Biochemist: A tryptophan, the bulkiest of the amino acids, sits in a loop of our target, a DUF3783 domain-containing protein from Lachnospiraceae.

The target's sequence is: MIKTNGEQVLLYGMKDLEKERRLKGILIRMGVRIKNVSFTQCGEKVGYLAGIKGFEPNVSMEEKEPVQEEMMILKGFSNMRLDLLLKEMKKNNARVDLKAIITENNQHWNLWELSEELRKEHEAMKQS

The starting design, a 63-residue minibinder, is: METPRERRRRRLFPIFKHMIRRHGLTEGQGQLYVLIYNRDDENREEILEVFRAALAQVEREEA

Folding the sequences together gives this model.
């Protein structure tokens, strides 16, 4: 079996240049592909942005403000590789609060929908 | 008097059901793992137990 799936991270809205450099350094050292997502792509589905088969670009006439928070979307990681990445991010002070793996359901969401859900999840976990 | 374990379950159970419904039965656990990893949380195993209970309940409700 030829394995063609690669680990990929979609980065959106990173504002702290030094943190971004540290994060990208981790990803490069791990051999993870990096895709930068533009503020103009908030209307695109996660699956499209990640290059998943069967997704088409969204013909958007959206007038909504871009998502203001930084986000990180993780594709193709095993549990062991995910654990390594998250540990390296913590060790290198490269925290990104809104993070998601790609799932069967959320691949159909655009970034506005994804960010809203991740924000709720992040806030809920702070209370425990 | 409610124990810390009971409080954790009461607070987290409905949140986890919502996450499972939003992300799906199979992949909700992976997303939870991403979320809790940013926490310095000595109660991680108990949190996972609450999640598994929520998953089982959603599975029954979706059957």
């Amino acid at each position: 079996m030829i394995k063609t799936n690669g680990e990929q991270v979609l980065l959106y809205g990173m504002k702290d240049l030094e943190k971004e450099r540290r994060l990208k350094g981790i990803l490069i050292r791990m051999g993870v592909r990096i895709k930068n997502v533009s503020f103009t792509q908030c209307g695109e589905k996660v699956g499209y942005l990640a290059g998943i088969k069967g997704f088409e670009p969204n013909v958007s006439m959206e007038e909504k403000e871009p998502v203001q928070e930084e986000m990180m979307i993780l594709k193709g990681f095993s549990n062991m590789r995910l654990d390594l990445l998250l540990k390296e991010m913590k060790k290198n002070n490269a925290r990104v609060d809104l993070k998601a793996i790609i799932t069967e359901n959320n691949q159909h969401w655009n970034l506005w929908e994804l960010s809203e859900e991740l924000r709720k999840e992040h806030e809920a976990m702070k209370q425990s | 008097m409610e124990t810390p374990r009971e409080r954790r379950r009461r607070r987290l159970f409905p949140i986890f059901k919502h996450m499972i419904r939003r992300h799906g039965l199979t992949e909700g656990q992976g997303q939870l793992y991403v979320l809790i990893y940013n926490r310095d949380d000595e109660n991680r195993e108990e949190i996972l137990e609450v999640f598994r209970a929520a998953l089982a309940q959603v599975e029954r409700e979706e059957a």

How is each swap in the binder judged?

Structural biologist: Against the reference, meaning the best design so far. Structures and outcomes are computed rather than measured, with binding changes reflecting how a prediction model rates each interface.

Biochemist: What does Y37K do in the binder's second helix?

Structural biologist: Computed binding stays about level. An aromatic ring gives way to a flexible, positive side chain, but the model cannot place the binder reliably with either, so Y37 stays.

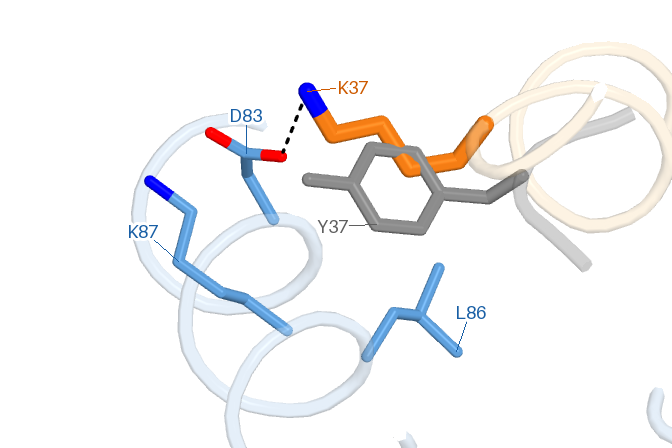
Y37K is shown near target D83, L86 and K87, with the old side chain gray, the new one orange and target residues blue. Each close-up shows one of several predicted models, with close polar atoms joined by dashes; the text follows the consensus of the predictions, so the two can differ.

Biochemist: And R39Q, in the loop after that helix?

Structural biologist: Predicted affinity is essentially unchanged. Removing the positive charge leaves the docking just as uncertain, and the swap is dropped.

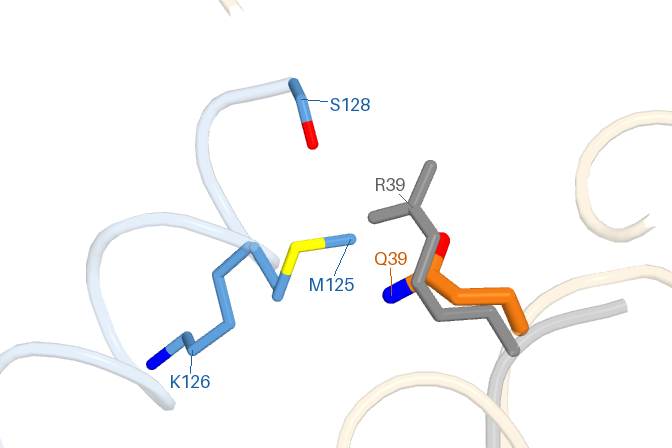
R39Q is shown with target M125, K126 and S128.

Biochemist: What about neutralizing an acid in the second helix with E27Q?

Structural biologist: The calculation has no real preference. The amide keeps glutamate's shape without its charge, and the binder still has no settled position.

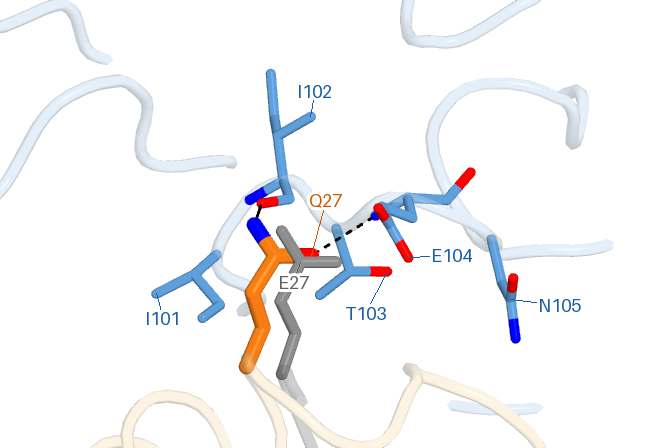
E27Q appears beside the target stretch from I101 to N105.

Biochemist: Q31M makes that helix more hydrophobic. How does it fare?

Structural biologist: It is disfavored by the calculation. Methionine lacks glutamine's hydrogen-bonding amide, but neither design docks convincingly, so I have no contacts to explain the drop.

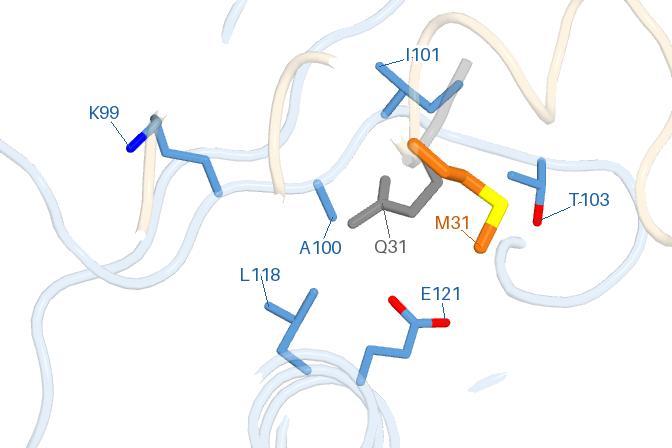
Q31M is shown with target K99, I101, T103 and E121.

Biochemist: What happens with V34I, further along the helix?

Structural biologist: Computed binding hardly moves. The model does now place the binder, with I34 against target L82, L86, K99 and A100, but the starting design remains the reference.

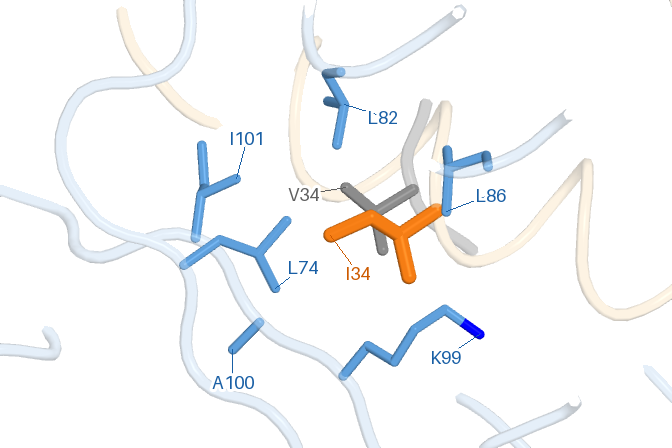
V34I is drawn among target L82, L86, K99 and A100.

Biochemist: And its isomer, with V34L?

Structural biologist: Predicted affinity is far higher, and this becomes the reference. Where the valine design has no dependable placement, L34 nestles against target L86, K99 and A100. Leucine suits a helix better than beta-branched valine or isoleucine, and its shape may fit this largely nonpolar patch better. That is an inference, since isoleucine touches much the same residues without the gain.

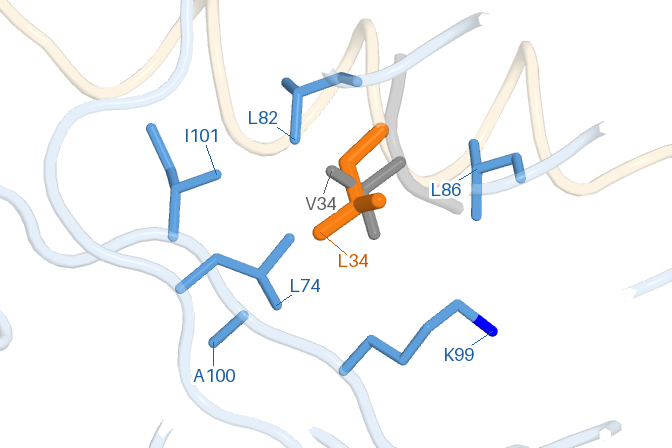
V34L is drawn among target L86, K99, A100 and I101.

Biochemist: What does I15Y do in the first helix?

Structural biologist: Computed binding goes down sharply. Both side chains touch target A124, but with tyrosine the neighboring binder residue F16 loses its contact with target M125. The larger ring may keep the helices from sitting closely together.

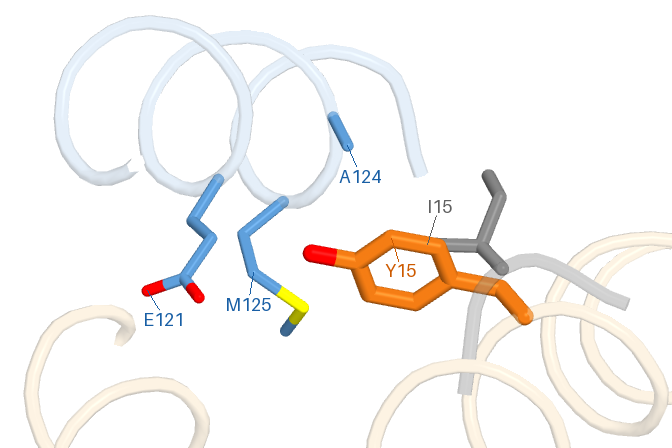
I15Y is shown with target E121, A124 and M125.

Biochemist: How about L25R, in the loop between the first two helices?

Structural biologist: That design is much less likely to bind, by the model. The backbone of L25 hydrogen-bonds to target E104, whereas arginine finds no lasting partner. Binder T26 also loses its bond to E104, and binder H23 loses its backbone bond to target N105 and its packing against E121. Binder L34 gains contacts, but apparently not enough to offset a disturbed loop.

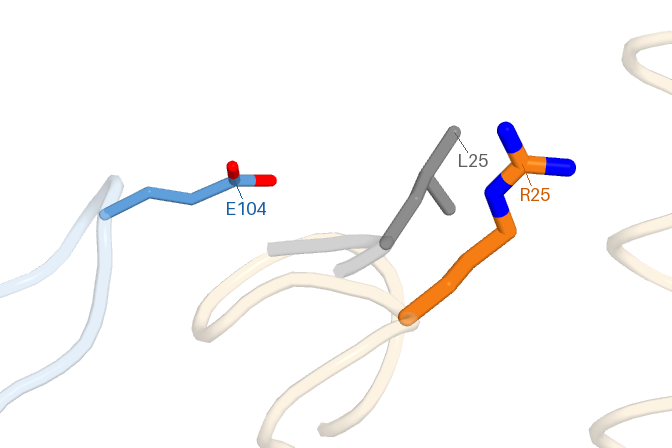
L25R appears beside target E104.

Biochemist: Back at binder position 39, what does R39Y do?

Structural biologist: It is predicted to be very damaging. In this reference, R39 lies against target M125 and hydrogen-bonds to that residue's backbone and to S128. With tyrosine, the model no longer docks the binder reliably.

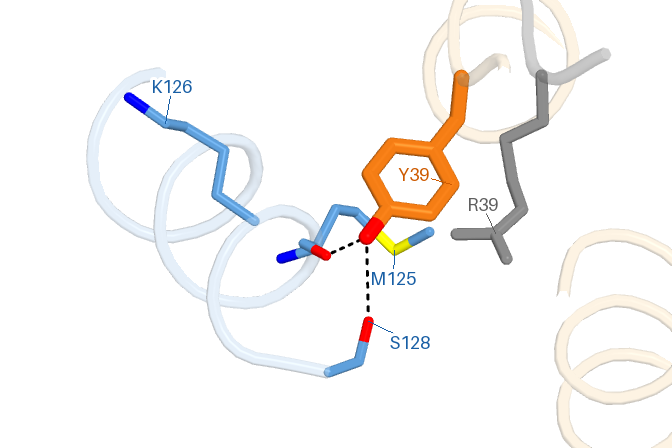
R39Y is shown with target M125, K126 and S128.

Biochemist: And an aliphatic side chain there, R39L?

Structural biologist: Predicted affinity is lower. Leucine keeps the packing against target M125 but cannot make arginine's hydrogen bonds. Some contacts appear elsewhere, including binder Y37 against target L86, while binder H23 and L25 lose contacts along target T103 to N105.

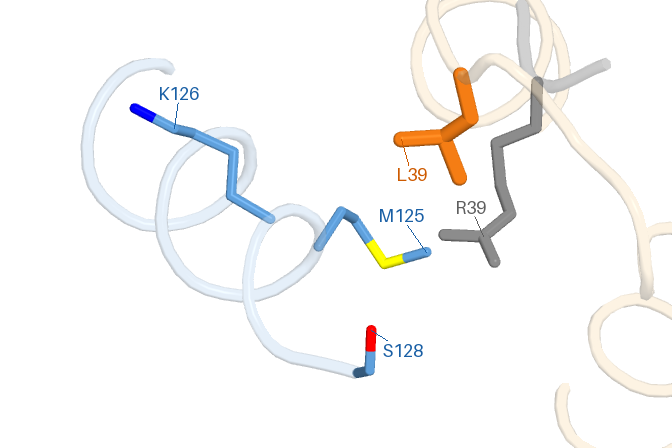
R39L is drawn near target M125, K126 and S128.

Biochemist: What about something small and polar, R39T?

Structural biologist: It is strongly disfavored by the calculation. Arginine's contacts give way to an uncertain placement. Its combination of reach and hydrogen bonding seems to matter in this pose, although R39Q makes no difference in the starting design, which has no defined pose to lose. R39 stays.

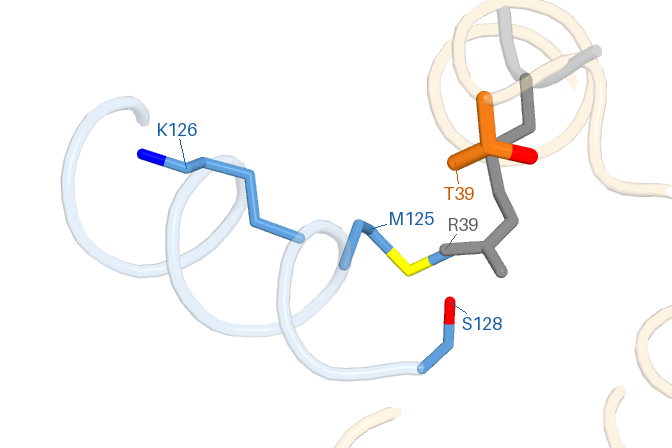
R39T appears alongside target M125, K126 and S128.

Biochemist: G24N adds a side chain to the loop after the first helix. What follows?

Structural biologist: Computed binding goes up greatly, making this design, which retains V34L, the reference. Glycine only grazes target E104 and N105, while asparagine rests against N105. The binder also shifts: its R11 gains a hydrogen bond to the backbone of target A124, its L12 moves from target S128 to M125, and its Q29 meets target T103. Hydrogen bonds from binder R11 to target Q127 and from binder L25 to target E104 disappear. The gain may owe more to this reseating than to asparagine's own contact.

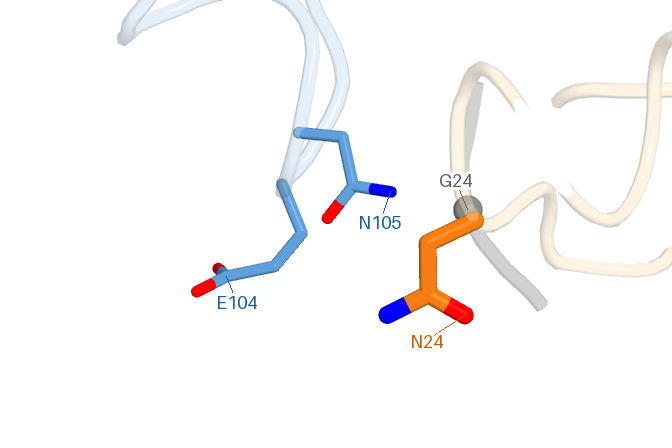
G24N is shown with target E104 and N105.

Biochemist: And H23Q next door, at the end of the first helix?

Structural biologist: It is predicted to be tolerated, without a gain, so H23 stays. Glutamine preserves histidine's contacts with target T103 and its hydrogen bonds to N106 and E121. It gives up packing against W109 and E121 and the backbone bond to N105, and binder N24 also comes away from N105. Those lost contacts therefore look dispensable here.

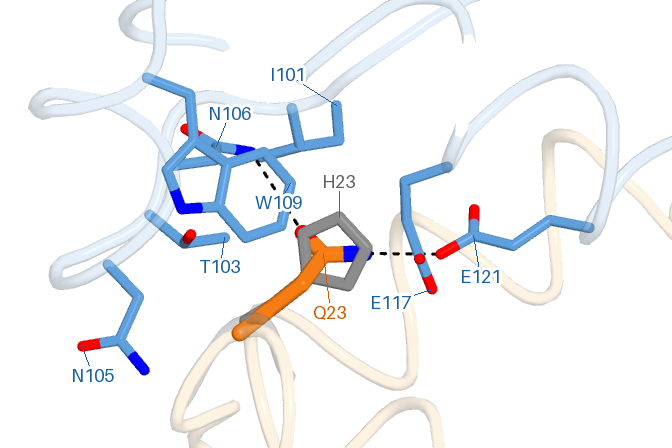
H23Q is drawn among target T103, N105, N106, W109 and E121.

Biochemist: What does L32Y do in the second helix?

Structural biologist: Computed binding goes down. Leucine sits against target N79, L82 and I101. Tyrosine keeps these, reaches F77 and S78, and hydrogen-bonds to the F77 backbone. Despite further gains elsewhere, binder H23, N24 and Q29 lose their packing against target E121, N105 and T103, respectively. Accommodating the ring may cost the fit across the interface.

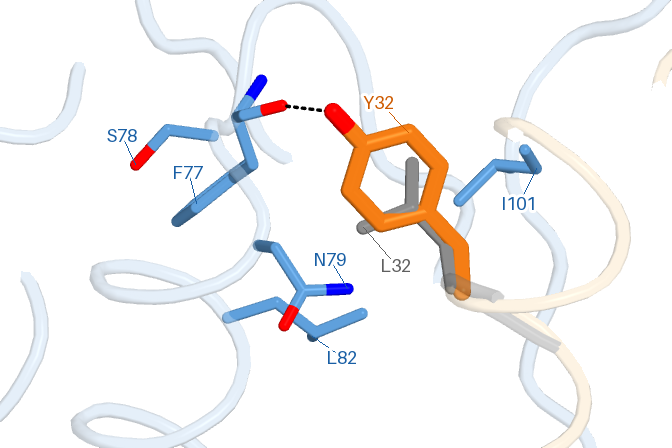
L32Y is shown with target F77, S78, N79, L82 and I101.

Biochemist: How about I47V, in the third helix?

Structural biologist: Predicted affinity is about the same, and the reference stands. Neither side chain engages the target consistently. Binder R39 loses its contact with target K87, and binder D40 its salt bridge to target K90, at no evident cost.

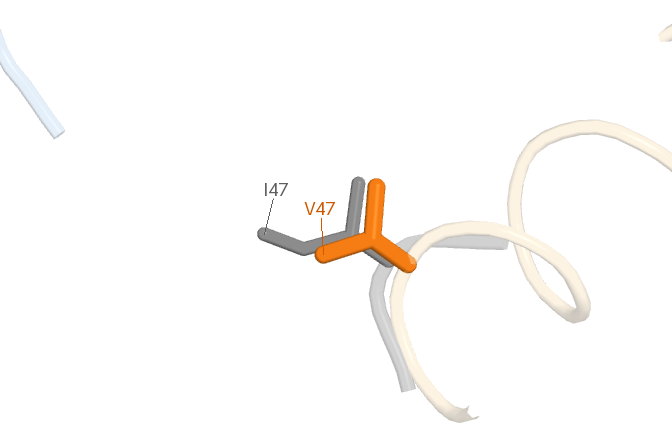
I47V is shown with no target residue close enough to draw.

Biochemist: What happens with D40W, in the loop before that helix?

Structural biologist: The design is far less likely to bind, by the model. Aspartate pairs with target K90, whereas tryptophan leaves the whole placement in doubt. Since I47V loses that salt bridge harmlessly, I suspect the bulky ring or an altered loop shape matters more than the missing ion pair.

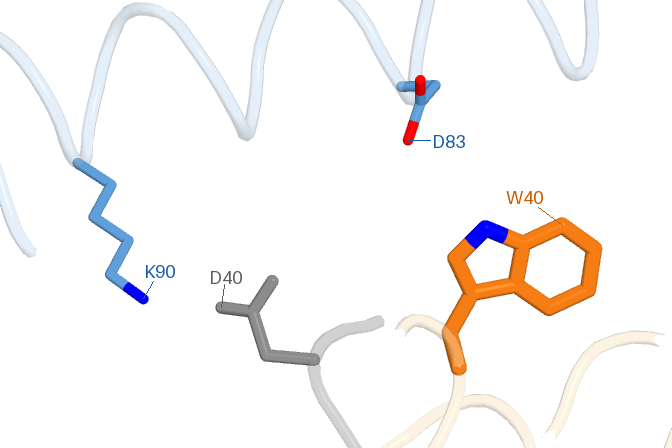
D40W is laid onto the earlier design's pose, beside target D83 and K90.

Biochemist: And Q29L, early in the second helix?

Structural biologist: Predicted affinity is much lower. Glutamine lies against target T103, but leucine holds no regular contact, and the binder shifts. Its L34 picks up target L82 and L86, while its R11 and H23 lose bonds to the backbones of target A124 and N105. Glutamine may help keep the binder aligned along this polar loop.

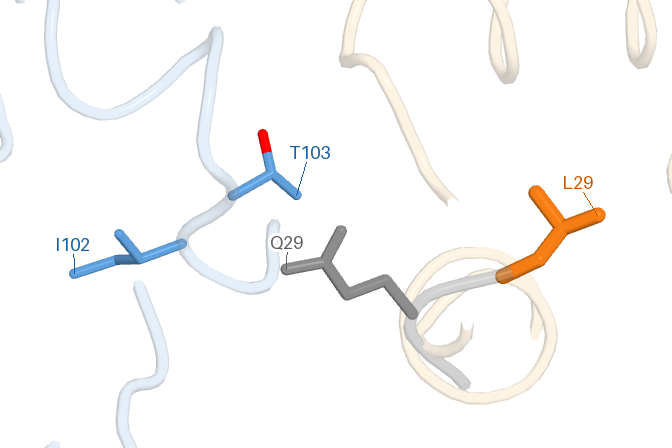
Q29L appears beside target I102 and T103.

Biochemist: F16W enlarges a ring in the first helix. What does that do?

Structural biologist: Computed binding holds steady, so F16 is kept. Either ring leans on target M125, and methionine generally pairs well with aromatics. Binder I15 replaces L12 against M125, and binder Y33 loses its hydrogen bond to target N106, with little net effect.

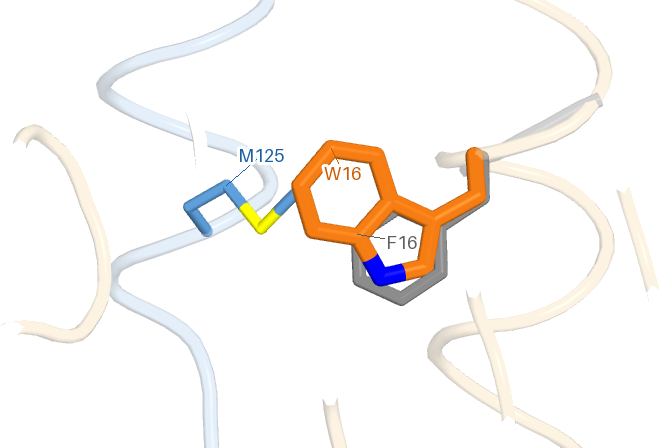
F16W is shown with target M125.

Biochemist: What about a positive charge at binder position 23, with H23R?

Structural biologist: It is predicted to be highly damaging. Arginine retains contact with target T103 and W109 and forms a salt bridge with E121, but loses the hydrogen bonds to N105 and N106. The tolerated glutamine also loses N105 yet keeps N106. That suggests this spot suits a moderately sized polar group linking N106 and E121, and that charge pairing is no substitute.

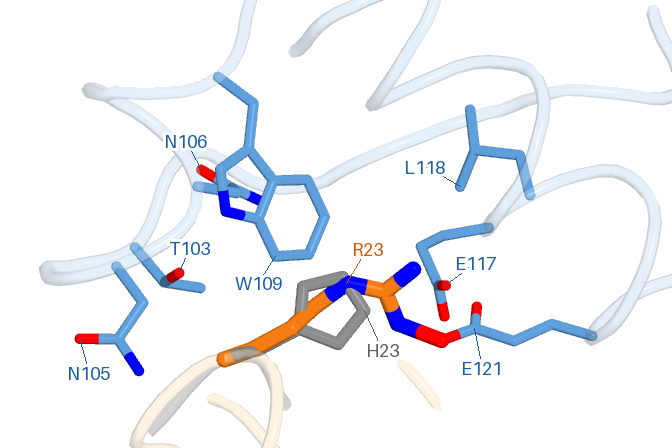
H23R is drawn among target T103, N105, N106, W109 and E121.

Biochemist: Which design comes out best overall?

Structural biologist: The one carrying V34L and G24N, which has a confidently modelled interface and far higher predicted affinity than the start.

Its sequence is: METPRERRRRRLFPIFKHMIRRHNLTEGQGQLYLLIYNRDDENREEILEVFRAALAQVEREEA

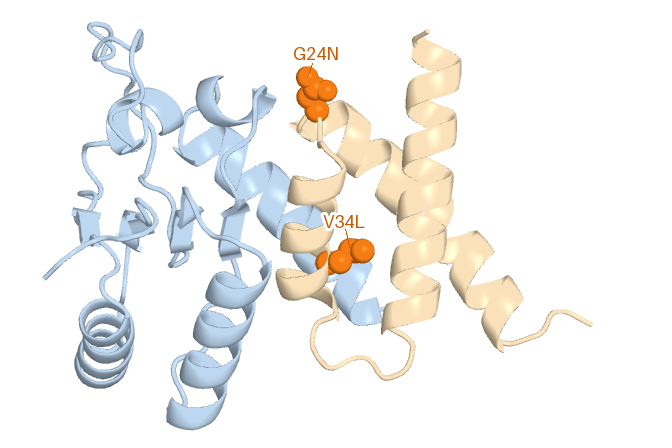
The whole final complex shows the target in pale blue and the binder in pale orange, with the side chains from G24N and V34L as orange spheres.

Biochemist: So what does this target want from a binder?

Structural biologist: The predictions favor nonpolar packing bordered by well-placed polar groups. In the final model, binder L32, Y33, L35 and I36 cover the target surface formed by N79, L82 and the strand from K99 to I101. Binder L12, F16 and Y37 gather around target M125, while binder R22 and H23 lie against target W109. Several of these positions are never swapped, so their roles rest on the modelled structure alone.

The large predicted gains come from leucine at binder position 34 and asparagine at 24. Both may act partly by seating the binder, as L34 is no longer among the steady contacts in the final pose. The calculation also favors histidine or glutamine at 23, glutamine over leucine at 29, and leucine over tyrosine at 32, and it accepts phenylalanine or tryptophan at 16. It favors keeping binder R39 and D40, which end up paired with target D83 and K90.

It disfavors large rings at binder positions 15, 32, 39 and 40, arginine at 23 or 25, and leucine or threonine at 39. On this target, an added contact or salt bridge can come with lower predicted affinity, particularly when the binder's fit along target T103 to N106 loosens.